# Nanobody variants against a Cytophagales cupin domain protein

The target is a cupin domain protein from Cytophagales: MKETDKSQPAGTPRNEHMHTTDLTALAQELKGEENWQKTGRGSRTVLKSETLRIVLNVMRAGSEIKPHQAPGPISVQVLQGRIKFITGAGAVELTNGKLLTLQAHMRHSVEAIEESTFLLTVSPLPSKA

The starting nanobody and first reference, numbered sequentially, is: EVQLVESGGGLVQPGGSLRLSCVGSGRISDYAIRGWYRQAPGQEPEFLARIIGFDITEYADSVKGRFTISRDLAKSTVYLQMDYLKPEDTAVYYCNAYNYLEKKNAWGQGTQVTVSS

A model of the two together, with the target as the first chain:
């Protein structure tokens, strides 16, 4: 049995429209990288297009992502651990199985109460002055 | 910029009641309107009441049982119901909003409450 087969017909590769990512394995890979050791945080862009951005984040207990905003509405889904998600108007704790949504351009920060993994999805909006 | 406007103050007799309102506008979505303070001339501001989180309230001992804080999130408004008013309650009353990201307070310009016969 051949482990790989690179022959593909030109034109319409079906698998270019569908991708899978093992988020559990990716989170473990991030926790082995230098950024994790130095900052207690790691991230990986899983998908980036004009209309959709998906980023996996890992955070060591006690680490933070400082206040910022996203270029569009976001969702935050905790896959493991516990984070505190903070906006100017208040804060919530999110654990495994919890999903938060936030409107575009709302400033926020994240604090990891425990070692945590969460999936950020952004739908970027066009920027106009 | 965030703006807070207190209203509902005025002159009332001892034993009377007043209801203060604090309406937020501008960048109010970056803040939680959460509390009331008062200041009499020559004195430091005195904490009266606040809402913490969704439904936890705190009151200063001097007003517990007489004052009630409440809010209407849809109107960006916080209220202070003041019952059984005493001359000692005479002060300028300020509402407070807090930005949890920047850890900064915002204040209104205040509304005068005078309790006198």
């Amino acid at each position: 049995m051949k482990e790989t087969d690179k022959s593909q017909p030109a034109g319409t590769p079906r698998n270019e429209h569908m991708h899978t990512t093992d988020l559990t394995a990716l989170a473990q890979e991030l926790k082995g990288e230098e950024n994790w050791q130095k900052t207690g945080r790691g991230s990986r862009t899983v998908l980036k297009s004009e209309t959709l951005r998906i980023v996996l984040n890992v955070m060591r207990a006690g680490s933070e992502i400082k206040p910022h905003q996203a270029p569009g509405p976001i969702s935050v889904q905790v896959l493991q651990g516990r984070i505190k998600f903070i906006t100017g108007a208040g804060a919530v704790e999110l654990t495994n199985g919890k999903l938060l949504t936030l409107q575009a351009h709302m400033r926020h920060s994240v604090e990891a109460i425990e070692e945590s993994t969460f999936l950020l999805t952004v739908s970027p909006l066009p920027s106009k002055a | 910029e965030v703006q807070l406007v207190e209203s509902g103050g005025g002159l009332v007799q001892p034993g009377g009641s007043l209801r203060l309102s604090c309406v937020g506008s501008g960048r109010i979505s970056d803040y939680a309107i959460r509390g009331w303070y008062r200041q009499a001339p020559g004195q430091e501001p005195e904490f009266l009441a606040r809402i913490i989180g969704f439904d936890i309230t705190e009151y200063a001992d001097s007003v517990k049982g007489r004052f009630t804080i409440s809010r209407d999130l849809a109107k960006s408004t916080v209220y202070l119901q003041m019952d059984y008013l005493k001359p000692e309650d005479t002060a300028v009353y300020y509402c407070n909003a807090y930005n949890y990201l920047e850890k900064k307070n915002a204040w209104g310009q205040g509304t005068q409450v005078t309790v006198s016969s």

All structures and effects come from comparing computed models, not from measurement.

## D30R and Y31L

Problem: What do D30R and Y31L do in the binder's CDR1?

Solution: Predicted binding is weaker. Asp30 and Tyr31 only graze target Gly88 and Ala89, yet the variant cannot be placed reliably. Such faint contacts do not explain the loss.

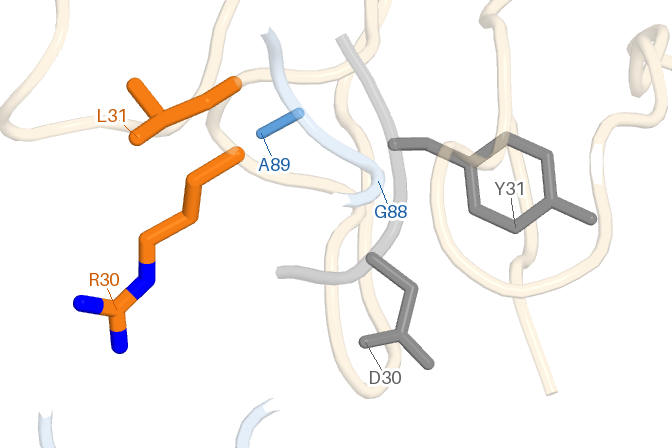
D30R and Y31L on the reference pose near Gly88 and Ala89, with old side chains gray, new ones orange and target residues blue. The close-ups each come from a single predicted structure, whose polar contacts are dashed; the text goes by what most predictions agree on, which may be fewer bonds.

## S29Y

Problem: How does S29Y, an aromatic substitution in CDR1, fare?

Solution: It is predicted to be deleterious. Ser29 brushes target Ala89 and Met106, while tyrosine leaves the binding mode uncertain. The ring may be too bulky here.

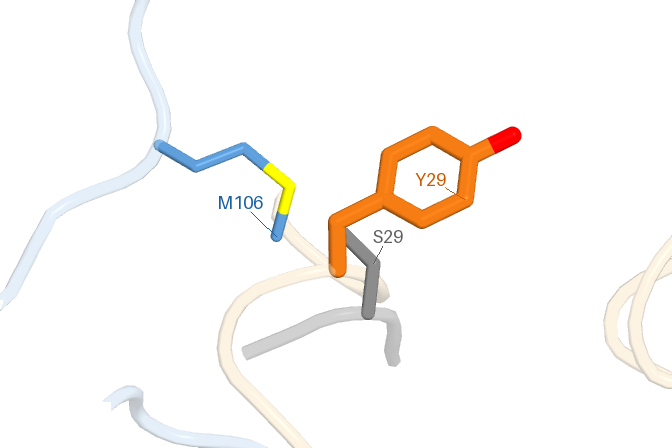
S29Y beside target Met106.

## A32G

Problem: What follows when A32G removes a methyl group from CDR1?

Solution: The change is predicted to improve binding and enters the reference. Ala32 rests against target Ala89, whereas Gly32 forms a backbone-to-backbone hydrogen bond with target Gly88.

Other contacts shift too. Binder Ile33 now meets Ala89, and Tyr100 trades Ala89 for target Ile86. Binder Leu101 loses its packing against Gly88 but gains a backbone hydrogen bond with target Thr87. Glycine probably lets the two main chains fit more closely.

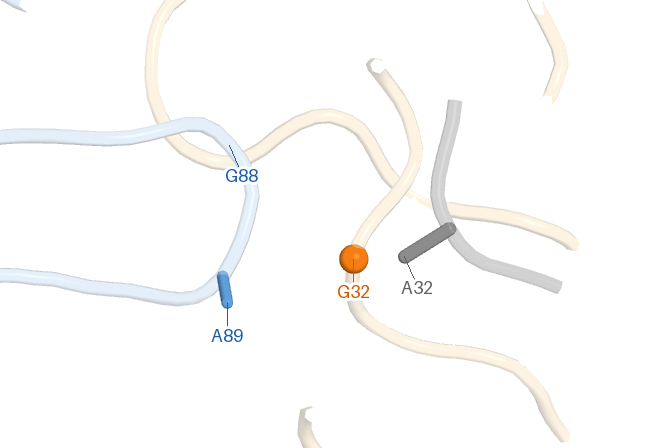
A32G near target Gly88 and Ala89, with the binders superimposed.

## S29F, G32A and Y100G

Problem: What happens with S29F and G32A in CDR1, plus Y100G in CDR3?

Solution: The variant is expected to be a much weaker binder, and its placement is unreliable. It adds a ring near target Met106, undoes the favorable glycine, and removes the Tyr100 side chain from beside target Ile86, Gly88 and Gly90. Any of these could contribute.

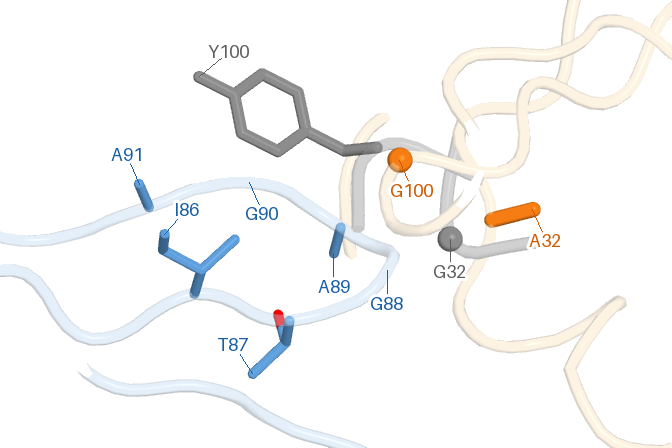
Y100G and G32A on the reference pose, along target Ile86 to Ala91.

## Y31T and Y100W

Problem: How does the binder respond to Y31T with Y100W?

Solution: It underperforms badly in silico, with no dependable docking. Tyr31 only skims target Gly88, but Tyr100 both lies against that residue and bonds to its backbone. The larger tryptophan might disturb this fit, although neither change is tested alone.

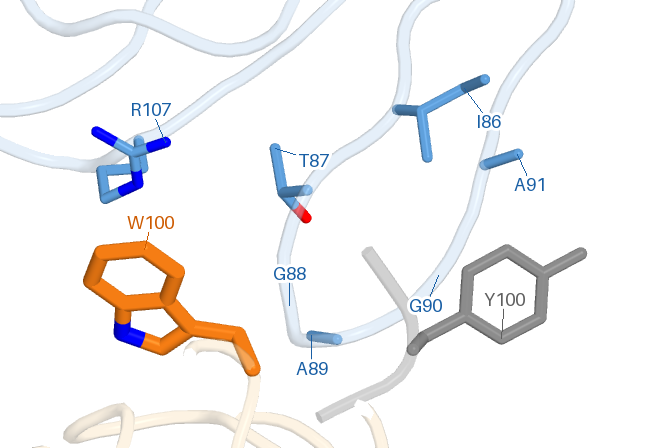
Y100W on the reference pose, near target Ile86 to Ala91 and Arg107.

## D30Q and G53I

Problem: What comes of pairing D30Q in CDR1 with G53I in CDR2?

Solution: Predicted binding is much stronger, and both changes join the reference. Asp30 makes only glancing contacts, whereas Gln30 hydrogen-bonds to the backbone of target His105 and Arg107. Its longer amide side chain plausibly reaches further.

Gly53 hardly meets target Ala89, but Ile53 covers Ala89 and Gly90, and neighboring Phe54 settles against target Val92. The gain could come from the hydrogen bonds, the nonpolar packing or both.

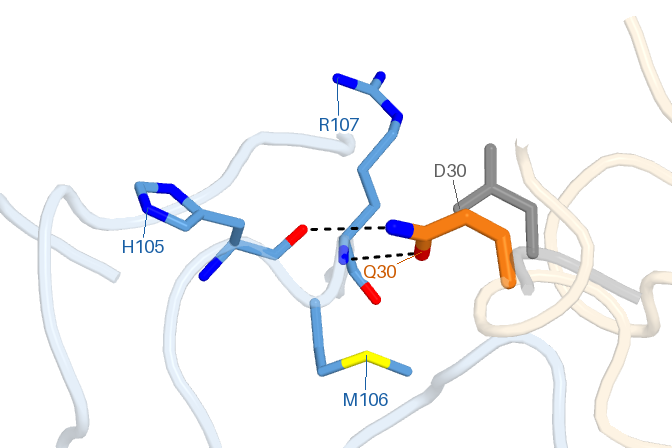
D30Q beside target His105, Met106 and Arg107.

## R27H, S29I and Y98F

Problem: What is the effect of R27H and S29I in CDR1, with Y98F in CDR3?

Solution: The combination is predicted to be beneficial and becomes the reference. Arg27 holds a positive charge near target Arg107, while His27 makes no persistent contact, which may relieve repulsion. Ile29 nestles against the hydrophobic target Met106, which serine only brushes. Phe98, like Tyr98, just skims target Gly88. The individual contributions are unresolved.

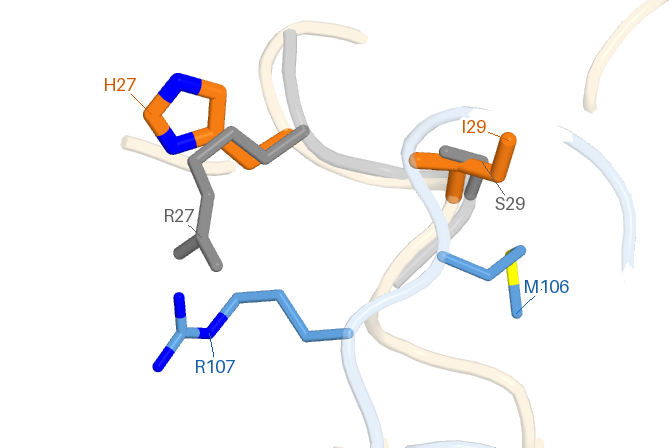
S29I and R27H near target Met106 and Arg107.

## L101Y

Problem: How does L101Y in CDR3 compare with the reference?

Solution: It is predicted to impair binding severely. Leu101 sits among target Pro67, Ile86, Thr87, Arg107 and His108, and bonds to the Thr87 backbone. Tyrosine yields no trustworthy complex, suggesting that this niche suits leucine's shape better than a long, rigid ring.

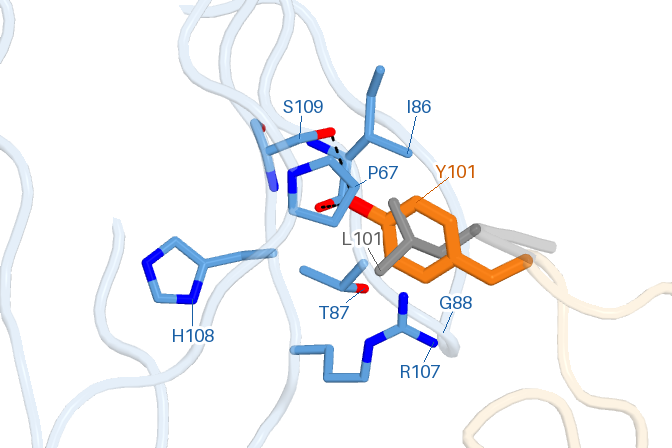
L101Y among target Pro67, Ile86, Thr87, Arg107 and His108.

## Y100Q and L101V

Problem: What if CDR3 takes the smaller side chains of Y100Q and L101V?

Solution: Predicted binding is far weaker, and the orientation becomes uncertain. Glutamine lacks the flat ring that Tyr100 offers target Ile86, Gly88 and Gly90. Valine may be too short to fill Leu101's niche. Poorer packing could also unsettle both residues' backbone hydrogen bonds.

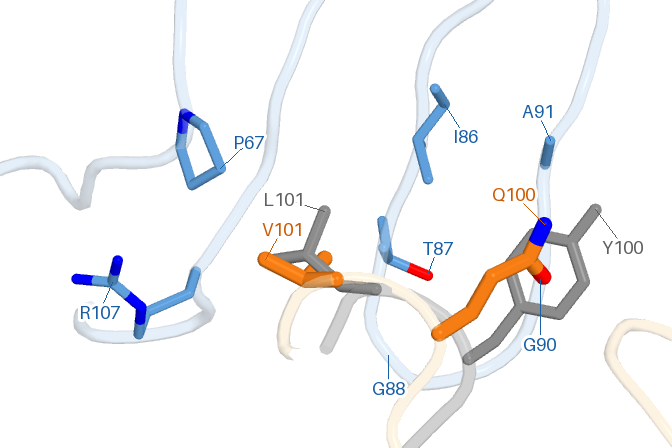
L101V and Y100Q near target Pro67, Ile86 to Gly88, and Arg107.

## Q30W and I33N

Problem: How do Q30W and I33N affect CDR1?

Solution: Together they are predicted to be strongly deleterious. Trp30 keeps the hydrogen bond to target His105 and still leans on Arg107, but loses the bond to the Arg107 backbone. Polar Asn33 only grazes target Gly88 to Gly90, where Ile33 presses against Ala89. Either loss may matter.

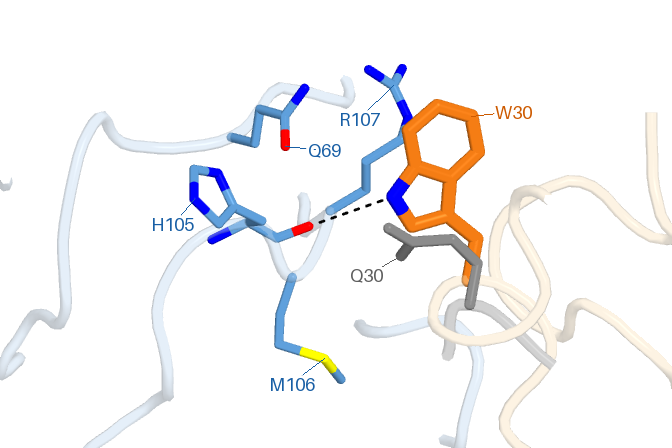
Q30W near target Gln69, His105, Met106 and Arg107.

## G32D, I33S and L101W

Problem: What results from combining G32D, I33S and L101W?

Solution: The variant falls far behind in silico and has no reliable binding mode. Aspartate adds charge where Gly32 bonds to target Gly88, serine offers less nonpolar surface to target Ala89, and tryptophan may overfill Leu101's niche. The effects cannot be separated.

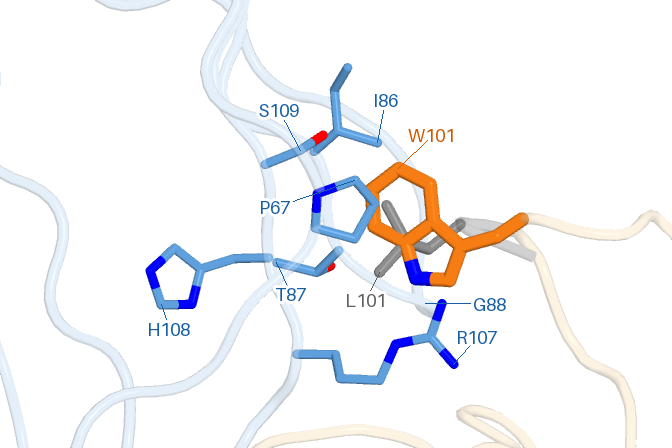
L101W among target Pro67, Ile86, Thr87, Arg107 and His108.

## I33S and I53G

Problem: What happens when I33S and I53G replace two binder isoleucines?

Solution: A much weaker binder is expected, with no clear placement. Both isoleucines contact target Ala89, and Ile53 also covers Gly90. Removing them probably strips this patch of its hydrophobic partners.

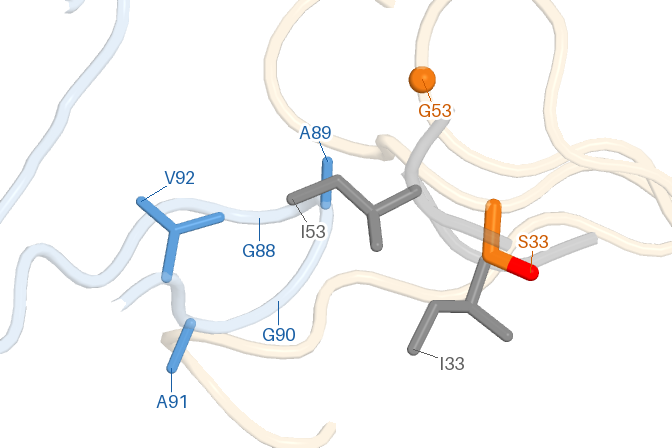
I53G and I33S along target Gly88 to Val92.

## Q30D, I53G and Y100I

Problem: How do the reversions Q30D and I53G fare alongside Y100I?

Solution: They are predicted to impair binding greatly. Asp30 holds on to target Arg107 but loses the bond to His105, which binder His27 picks up. Gly53 only brushes target Ala89. Ile100 keeps the Gly88 backbone bond but exchanges target Ile86 for Ala89.

Binder Ile33 and Phe54 also lose their packing, and Leu101 its bond to target Thr87, suggesting that the contacts depend on one another.

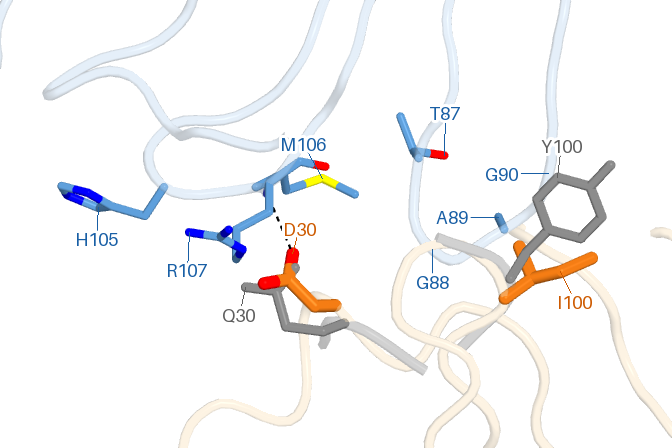
Y100I and Q30D near target Thr87 to Gly90 and His105 to Arg107.

## I53F, F54L and N99Y

Problem: What do I53F and F54L in CDR2 do together with N99Y in CDR3?

Solution: Predicted binding is much weaker, and the complex is poorly defined. The CDR2 side chains facing target Ala89, Gly90 and Val92 stay hydrophobic but change shape, which may spoil their fit. Tyr99 also adds bulk where asparagine skims target Gly88.

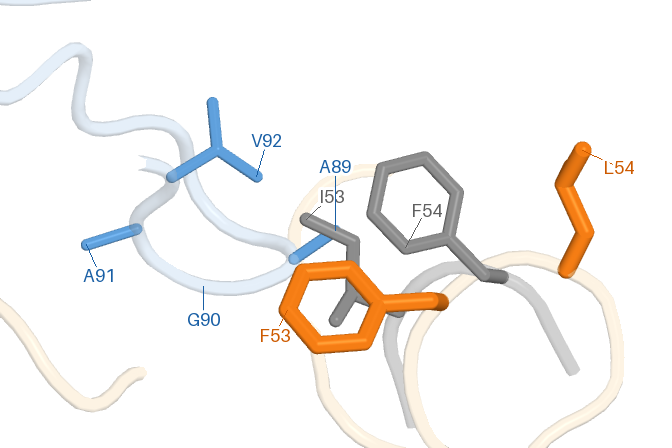
I53F and F54L on the reference pose, along target Ala89 to Val92.

## G32V and I53E

Problem: What is the outcome of G32V with I53E?

Solution: The pair is predicted to be highly deleterious and gives no dependable arrangement. Branched valine could obstruct the backbone approach to target Gly88. Glutamate brings a charge to target Ala89 and Gly90, which have none to complement it.

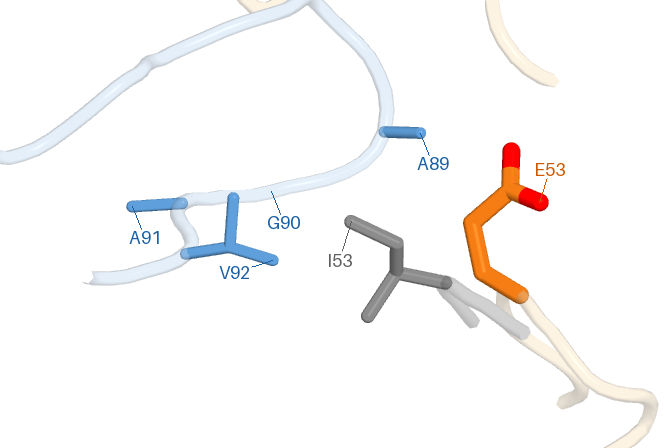
I53E on the reference pose, along target Ala89 to Val92.

## Q30F and E102I

Problem: How does Q30F in CDR1 combine with E102I in CDR3?

Solution: The variant underperforms greatly in silico and cannot be positioned with confidence. Phenylalanine cannot make Gln30's side-chain hydrogen bonds, and isoleucine cannot replace Glu102's salt bridge. Both concern target Arg107, which presumably needs polar partners.

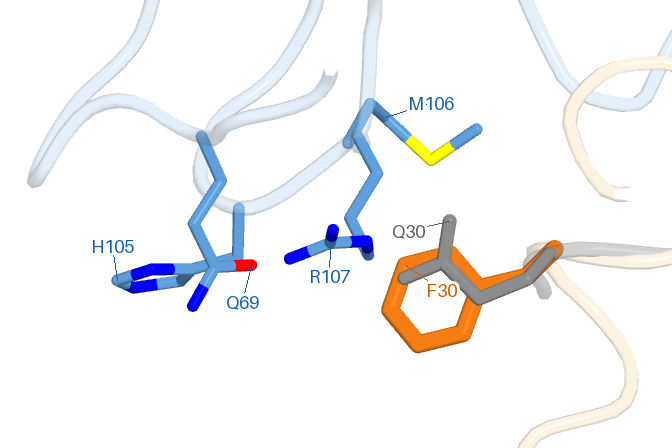
Q30F near target Gln69, His105, Met106 and Arg107.

## G32H and E102I

Problem: What if E102I is paired with G32H?

Solution: Predicted binding is again far weaker, and the docking is doubtful. The salt bridge to target Arg107 is forfeited, and histidine may crowd the backbone contact with target Gly88. E102I is never tested alone, so its share is unknown.

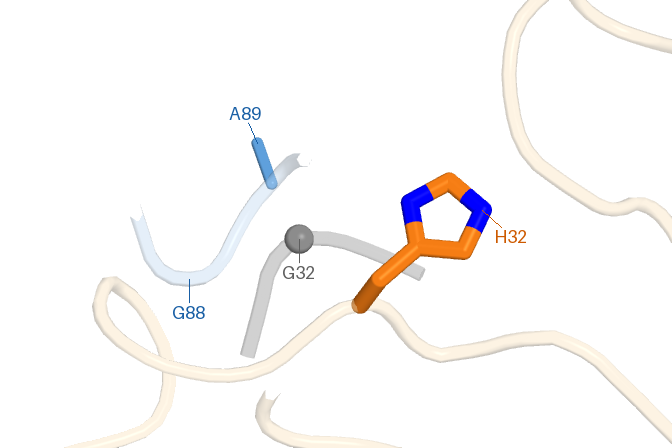
G32H beside target Gly88 and Ala89.

## The final design and what the target favors

The best design carries R27H, S29I, D30Q, A32G, G53I and Y98F. It is expected to be a much stronger binder than the start, and its interface is modelled with confidence.

Its sequence is: EVQLVESGGGLVQPGGSLRLSCVGSGHIIQYGIRGWYRQAPGQEPEFLARIIIFDITEYADSVKGRFTISRDLAKSTVYLQMDYLKPEDTAVYYCNAFNYLEKKNAWGQGTQVTVSS

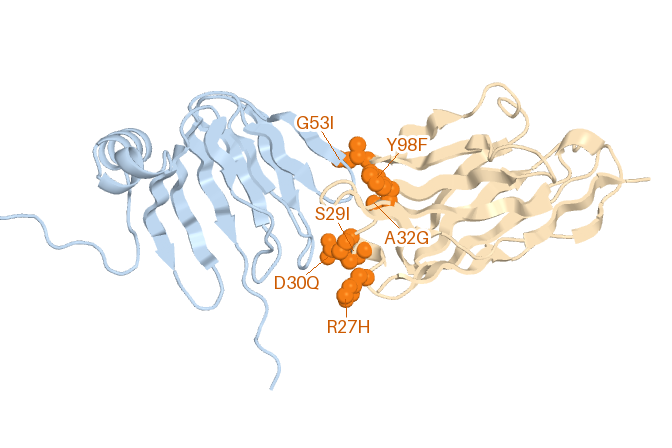
The final complex, with the target pale blue, the binder pale orange and changed side chains as orange spheres.

The predictions favor backbone pairing with target Thr87 and Gly88, through binder Leu101, Tyr100 and Gly32. Position 32 does best with no side chain. Position 101 prefers leucine in the niche between target Pro67, Ile86 and His108, and position 100 keeps tyrosine over Ile86, Gly88 and Gly90.

Around this core, the models favor hydrophobic partners: Ile33 and Ile53 for target Ala89, Phe54 for Val92, and Ile29 for Met106. Polar partners suit the neighboring site, with Gln30 bonding to the backbone of target His105 and Arg107, and Glu102 pairing with the Arg107 charge.

The clearest substitution to avoid is tyrosine at 101. Evidence from combined changes also argues against rings at 29 or 30, side chains at 32, small or polar residues at 33 and 53, replacing Tyr100 or Glu102, and positive charge near target Arg107.